# Substitutions in a minibinder against an alphaproteobacterial ferredoxin

A phenylalanine stood out on the helical surface of the target, a ferredoxin from Alphaproteobacteria, its aromatic ring set among aliphatic and charged neighbours. The binder was a helical miniprotein of 66 residues.

Target sequence: MQHISPDMKSCIEACLACYSECLSTATGHCLQLGGKHVEPAHFKLMMACVEICRTSAHFMLIGTEHHKHTCRECAEICRQCAADCERIGDMESCVEACRRCAESCEQMAA

Starting binder: SFEDTPEIEARWEDVYEAGGAEYAAEVMLYYAEVNFGDDPESRERRREFLAALQRFIERKEAEESS

The two are predicted to dock like this:
Amino acid sequence: MQHISPDMKSCIEACLACYSECLSTATGHCLQLGGKHVEPAHFKLMMACVEICRTSAHFMLIGTEHHKHTCRECAEICRQCAADCERIGDMESCVEACRRCAESCEQMAA
Amino acid sequence: SFEDTPEIEARWEDVYEAGGAEYAAEVMLYYAEVNFGDDPESRERRREFLAALQRFIERKEAEESS
């Protein structure tokens, strides 16, 4: 039976935090602000981040060997999402969650 | 009730203006996933919300084709 290492556990937690932060920000905070916060390119990137983060966490939890591939994509998407959120502004907690997740996922994919 | 949330309806207009009908539907379906649980009261509110969303989209599309 596969044992979840401390590094993998930390990555799972970073992914779930990023997933939660991006989803709540996009469907709550961003909708309240409008304007650039509801532009399709931004929203799609937020949702791509949401989906890859929950998928990566899920794969790590069930022990599938595919987590390395999803974590690689997760790191790339989370970096892009953090940069996009930072440029638009007023999403600092989302930026921090995405950067932490990207860093952890990059290590997990290596 | 859905009718008691004019702030959300204002957001439908903003979202529709930003990306059109398909985009507005996508955004509001994610909103519903986050904001309506599985208890019976929430399921009824979800049904009402989705019906209102469909009417909104149909109205906007009709306006664009006229």

Every structure was predicted, and every effect came from comparing computed interfaces, so nothing was measured. Each variant was made from the template, meaning the best design so far, and judged against it. The starting binder had no reliable placement on the target, so its residues had no assignable contacts.

## 1. Y23I

Isoleucine replaced Y23 in the binder's second helix. Following Y23I, the complex was predicted to be less stable, and the template was kept. The variant found no dependable placement either, which left the loss unexplained.

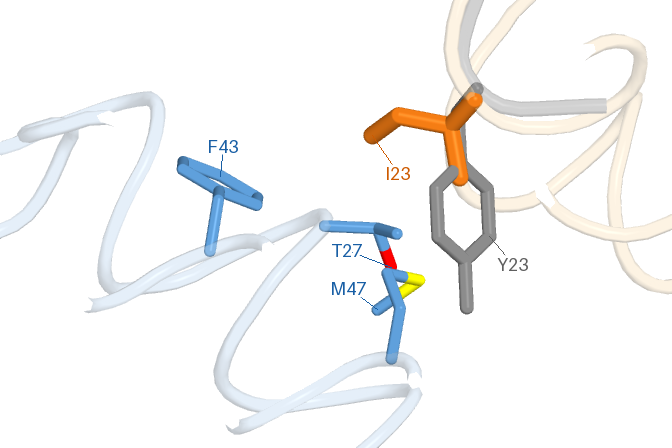
Y23I near target T27, F43 and M47, with the old binder overlaid on the new pose, the old side chain gray, the new one orange and target residues blue. The close-ups each come from a single predicted structure, whose polar contacts are dashed; a bond that most other predictions lack is treated as absent in the text.

## 2. V15P/V27A/V34Q

The binder lost valines in its first helix (V15) and its second (V27 and V34). When these substitutions were made, predicted binding went down. No contacts could be assigned. Proline tends to disrupt helices, and the other changes reduced hydrophobic surface, so any of them might have been responsible.

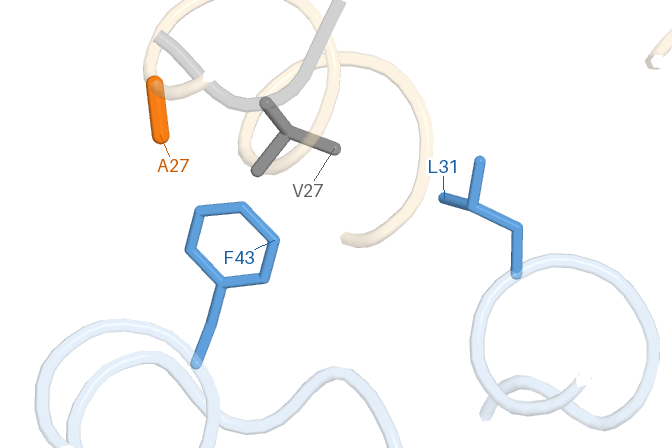
V27A with target L31 and F43.

## 3. Y23L

Binder Y23 became leucine, which generally suits helices better than isoleucine does. For the binder carrying Y23L, the modelled association was disfavored relative to the template. Its position stayed uncertain, but helix preference alone seemed an unlikely explanation, since both aliphatic residues had lost ground.

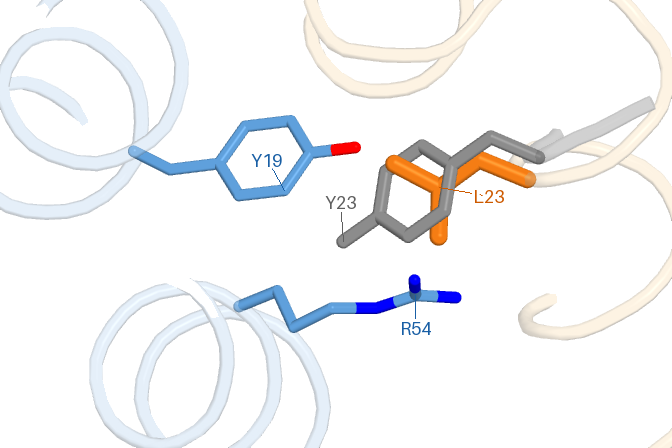
Y23L with target Y19 and R54, the old binder superimposed on the new pose.

## 4. E33W

A bulky tryptophan replaced the acidic E33 in the binder's second helix. With E33W introduced, the computed affinity fell. No clear binding mode emerged to show whether the lost charge or the added bulk mattered.

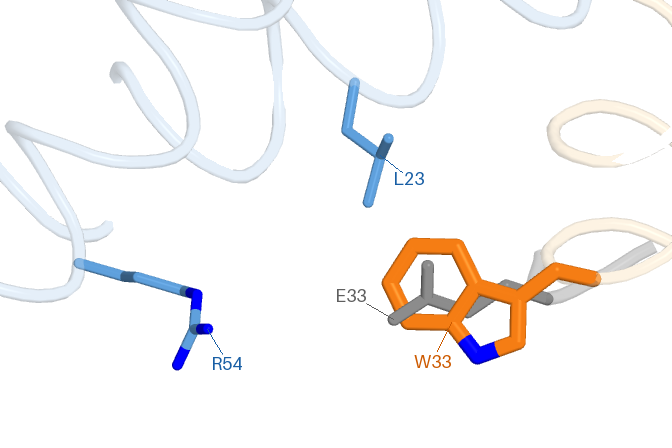
E33W with target L23 and R54.

## 5. R11Y

In the binder's first helix, R11 traded its positive charge for an aromatic ring. In the R11Y variant, the predicted bond with the target was about as strong as in the template. Placement remained unresolved, and the substitution was not kept.

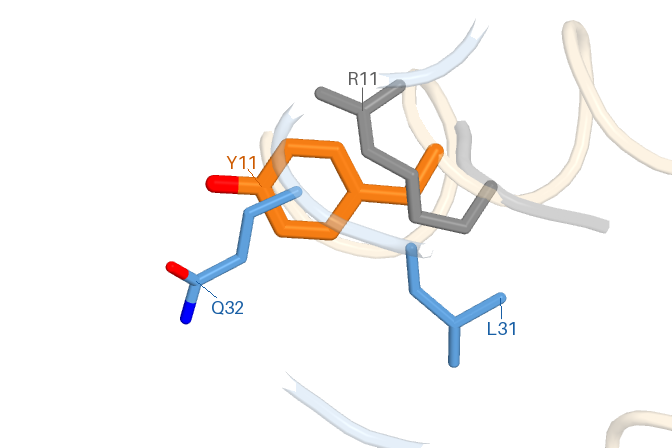
R11Y with target L31 and Q32.

## 6. Y23K

Binder Y23 became a flexible, positively charged lysine. With Y23K, the modelled hold on the target loosened. There were no trustworthy contacts to explain this, although lysine, like isoleucine and leucine, removed an aromatic ring.

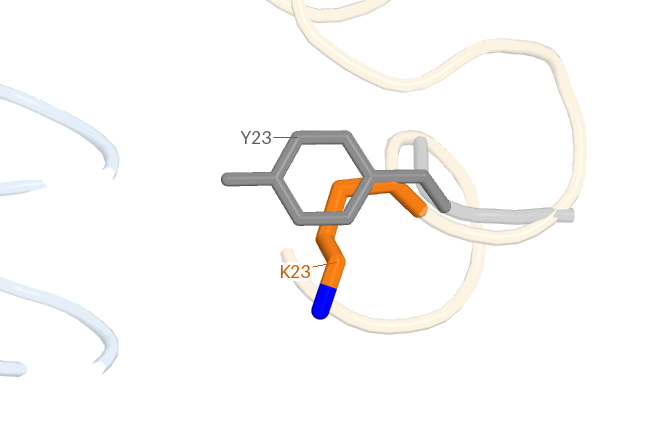
Y23K, with the old binder overlaid on the new pose and no target residue near enough to draw.

## 7. Y23I/E33G

Isoleucine at binder position 23 returned, now with glycine in place of E33 on the same helix. Following Y23I/E33G, the predicted complex was less stable. The binder again lacked a settled position. Glycine can weaken a helix, but Y23I had been unfavorable alone, so the part played by E33G was unclear.

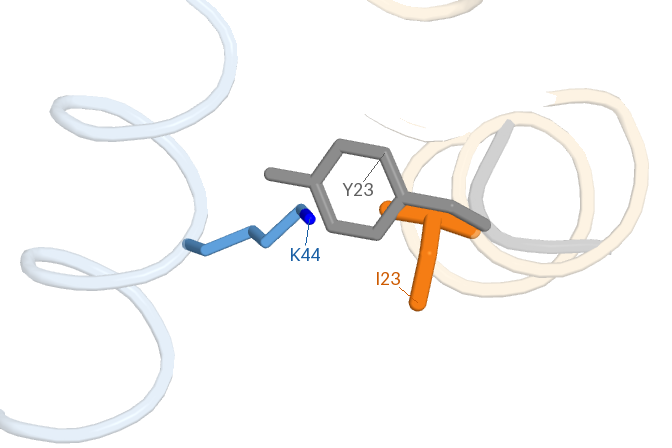
Y23I with target K44, the old binder superimposed on the new pose.

## 8. G19N/E26K

Asparagine replaced G19 in a binder loop, and the charge of E26 in the second helix was reversed. When this pair was introduced, computed binding went down. No reliable interface appeared, and any effect on loop flexibility could not be separated from that of charge.

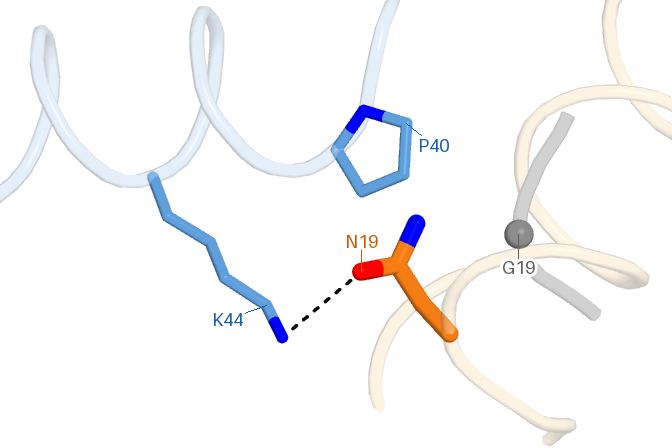
G19N with target P40 and K44.

## 9. Y31F/E33R/V34L

Along the binder's second helix, Y31 lost its hydroxyl, E33 became basic and V34 grew to leucine. For this variant, the predicted association was disfavored relative to the template. Its placement was too uncertain to suggest a cause.

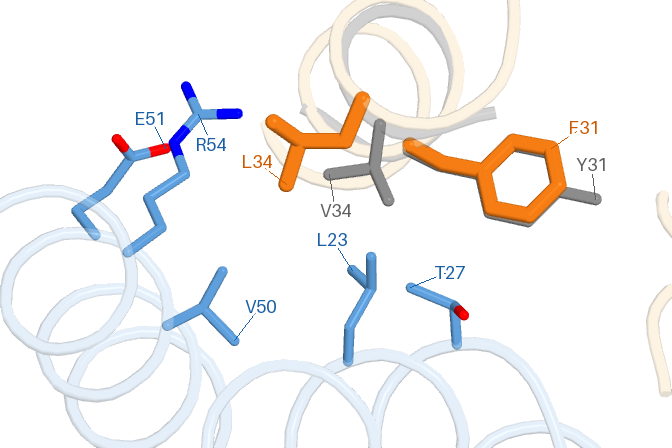
V34L and Y31F with target L23, T27, V50, E51 and R54, the old binder overlaid on the new pose.

## 10. V15F/G19F

Phenylalanines replaced V15 in the binder's first helix and G19 in the following loop. With V15F/G19F introduced, the expected affinity fell. The extra aromatic surface produced no well-defined interface, and the reason for the loss stayed open.

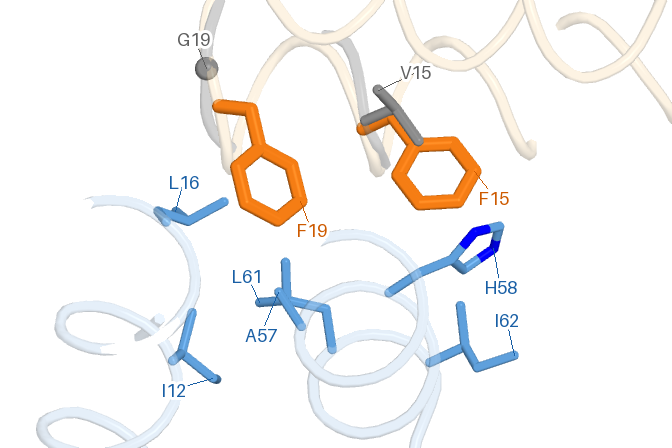
V15F and G19F with target I12, L16, A57, H58, L61 and I62, the old binder overlaid on the new pose.

## 11. A18N

The small A18 of the binder's first helix became a polar asparagine. In the A18N variant, the modelled bond was roughly as strong as in the template. There were still no contacts to interpret, and alanine stayed.

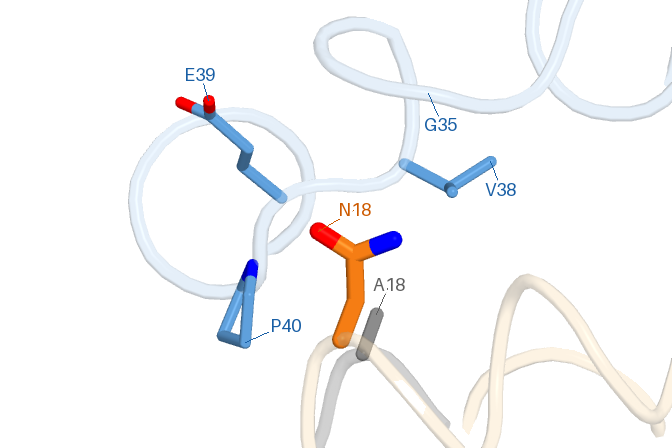
A18N with target G35, V38, E39 and P40.

## 12. V34Y

Tyrosine replaced V34 in the binder's second helix. With V34Y, the predicted hold on the target was essentially unchanged. The larger side chain did not settle the binder into place, and the starting sequence remained the template.

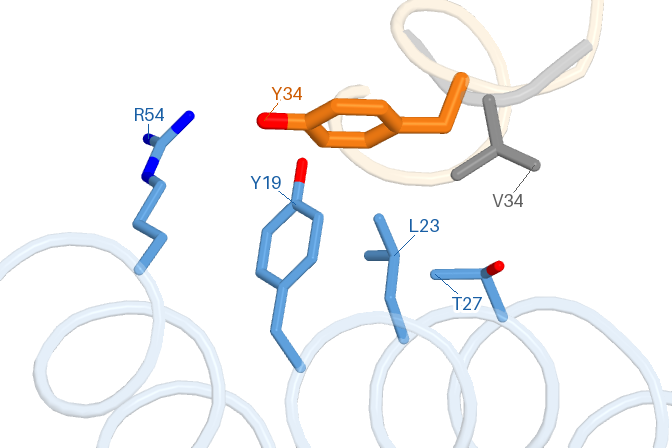
V34Y with target Y19, L23, T27 and R54.

## 13. A10R/Y23H

Arginine replaced A10 in the binder's first helix, and histidine replaced Y23 in its second. Following A10R/Y23H, the complex was predicted to be far more stable, and this variant became the template.

The binder now had a defined position. Its H23 hydrogen-bonded to the backbone of target V38 and rested against target P40 and F43, while its R10 made no persistent contact. Histidine offers a compact ring with hydrogen-bonding nitrogens, a combination absent from tyrosine, isoleucine, leucine and lysine. That fit plausibly anchored the binder, but neither substitution was tested alone, so the gain belonged to the pair.

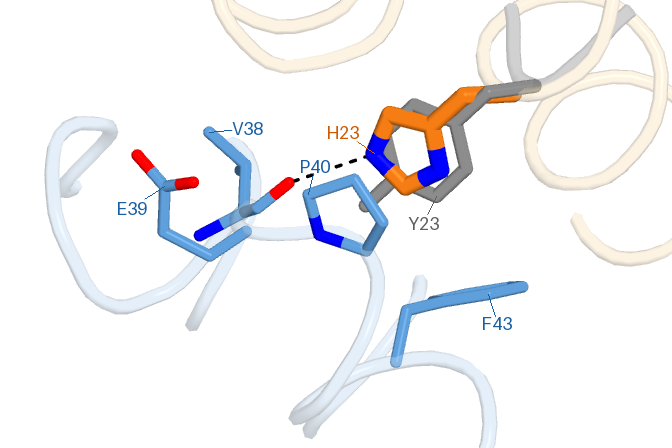
Y23H with target V38, E39, P40 and F43.

## 14. D4L

Leucine replaced D4, a residue in the binder's N-terminal loop with no lasting target contact. When D4L was made, predicted binding went up, and the substitution was carried forward.

L4 did not engage the target either. Elsewhere, binder M28 gained a contact with target L31, binder W12 lost its own with that residue, and binder Y30 lost contact with target L23. The benefit may have come indirectly from a shift in seating, though the contacts did not show how.

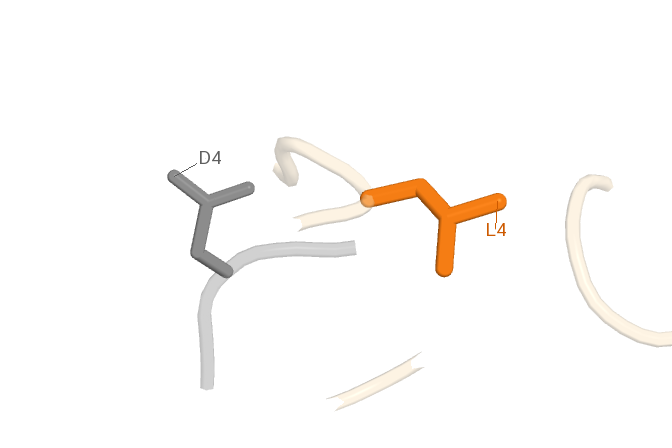
D4L, with the old binder superimposed on the new pose and no target residue within drawing range.

## 15. R11L/E26I

Both substitutions exchanged charged binder residues for hydrophobic ones. R11 had lain against target L31, while E26 had touched target F43 and formed a salt bridge with target K44. For the binder carrying R11L/E26I, the computed association was strongly disfavored relative to the template.

L11 still reached target L31, but I26 only grazed F43 and could not pair with K44. Losing the salt bridge and some packing was the likely cost, although R11L may have contributed.

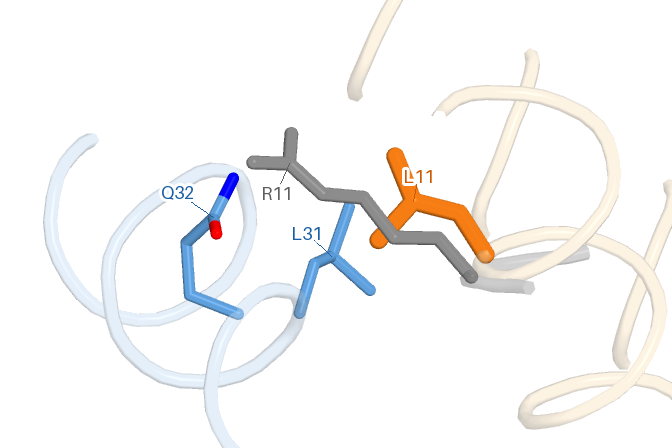
R11L with target L31 and Q32.

## 16. A18L/E26L

Leucines replaced binder A18, which had touched target V38, and binder E26, the partner of target F43 and K44. With A18L/E26L introduced, the predicted affinity fell.

L18 and L26 kept the contacts with V38 and F43 respectively, but the salt bridge disappeared, and binder V15 lost its contact with V38. Hydrophobic packing apparently did not replace the charge pair, and the larger residue at position 18 may also have displaced V15.

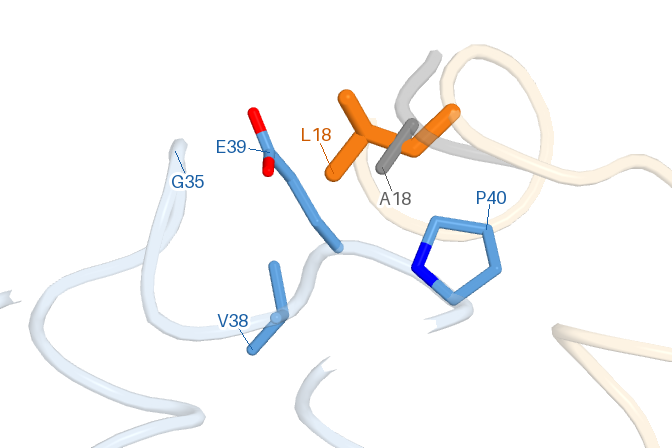
A18L with target G35, V38, E39 and P40.

## 17. R11L/V15L/E26K

Binder R11 and V15, which had rested on target L31 and V38 respectively, became leucines. Binder E26, beside target F43 and paired with K44, became lysine. In this variant, the modelled bond was far weaker than in the template.

The binder could no longer be placed reliably. Repulsion between the new lysine and target K44 was a plausible cause. Every variant that replaced E26 had fared worse, though each also carried other substitutions.

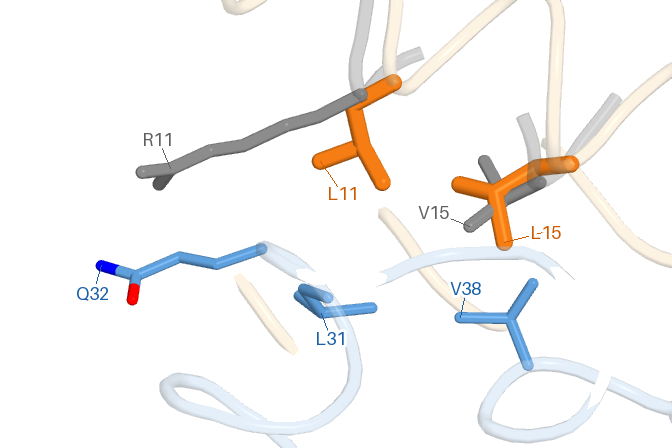
V15L and R11L with target L31, Q32 and V38.

## 18. L29A

L29, in the binder's second helix but without a consistent target contact, was shortened to alanine. With L29A, the predicted hold on the target tightened, and the variant became the template.

A29 had no regular partner on the target either, so contacts did not explain the gain. An effect on the binder's own helix packing was one possibility.

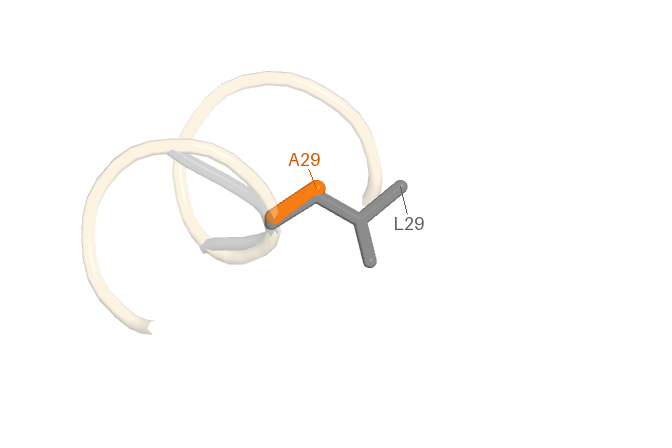
L29A, with no target residue near enough to show.

## 19. F2W/M28F/S65A

Binder M28, in the second helix, had leaned on target L31. F2 in the opening loop and S65 in the third helix had no sustained target contacts. Following F2W/M28F/S65A, the modelled complex was more stable, and all three substitutions were kept.

F28 retained the contact with target L31, while W2 and A65 stayed off the interface. A rigid ring may have covered the leucine better than flexible methionine did, but no variant isolated that change.

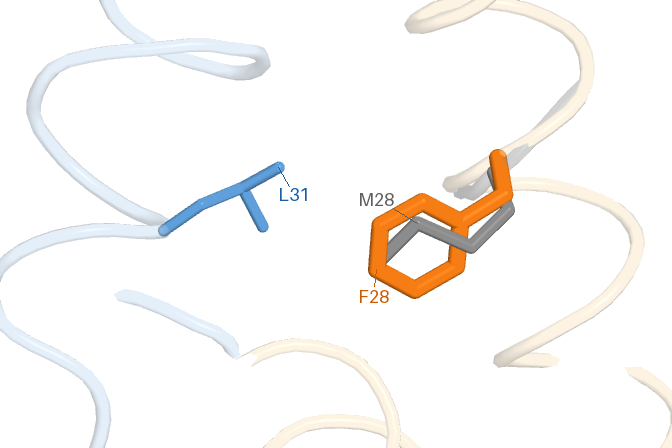
M28F with target L31.

## The best design and what the target favored

Variant 19 was the best overall, carrying F2W/D4L/A10R/Y23H/M28F/L29A/S65A. Its predicted binding was far better than that of the starting design, and its interface was modelled with confidence.

Final binder: SWELTPEIERRWEDVYEAGGAEHAAEVFAYYAEVNFGDDPESRERRREFLAALQRFIERKEAEEAS

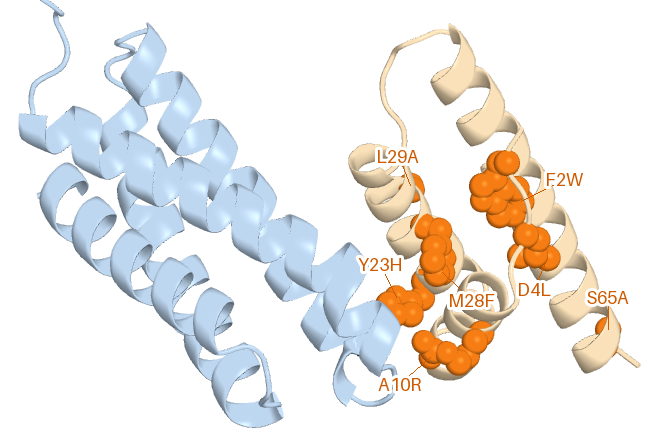
The whole final complex, with the target pale blue, the binder pale orange and side chains that differ from the start as orange spheres.

The predictions favored a binder whose second helix carried most of the interface, much of it around target F43. Position 23 suited a compact, hydrogen-bonding ring, with histidine touching target P40 and F43 and bonding to the V38 backbone. Position 26 appeared to need an acidic side chain that could lie against F43 and pair with K44. Binder Y30 contacted target F43 and M47 and hydrogen-bonded to E51.

Nonpolar surface completed that face. Binder V27, F28 and Y31 gathered around target L31, with V27 also reaching F43 and Y31 reaching T27, while binder V34 met target L23 and T27. From the first helix, the small V15 and A18 covered target V38, and R11 lay against L31. In the final model, binder R10 also hydrogen-bonded to the backbone of target Q32.

The predictions argued against aliphatic residues or lysine at binder position 23. On the evidence of combined substitutions only, they also disfavored hydrophobic or basic residues at position 26 and extra bulk at positions 15 and 18. Away from the interface, they favored leucine at position 4 and alanine at position 29.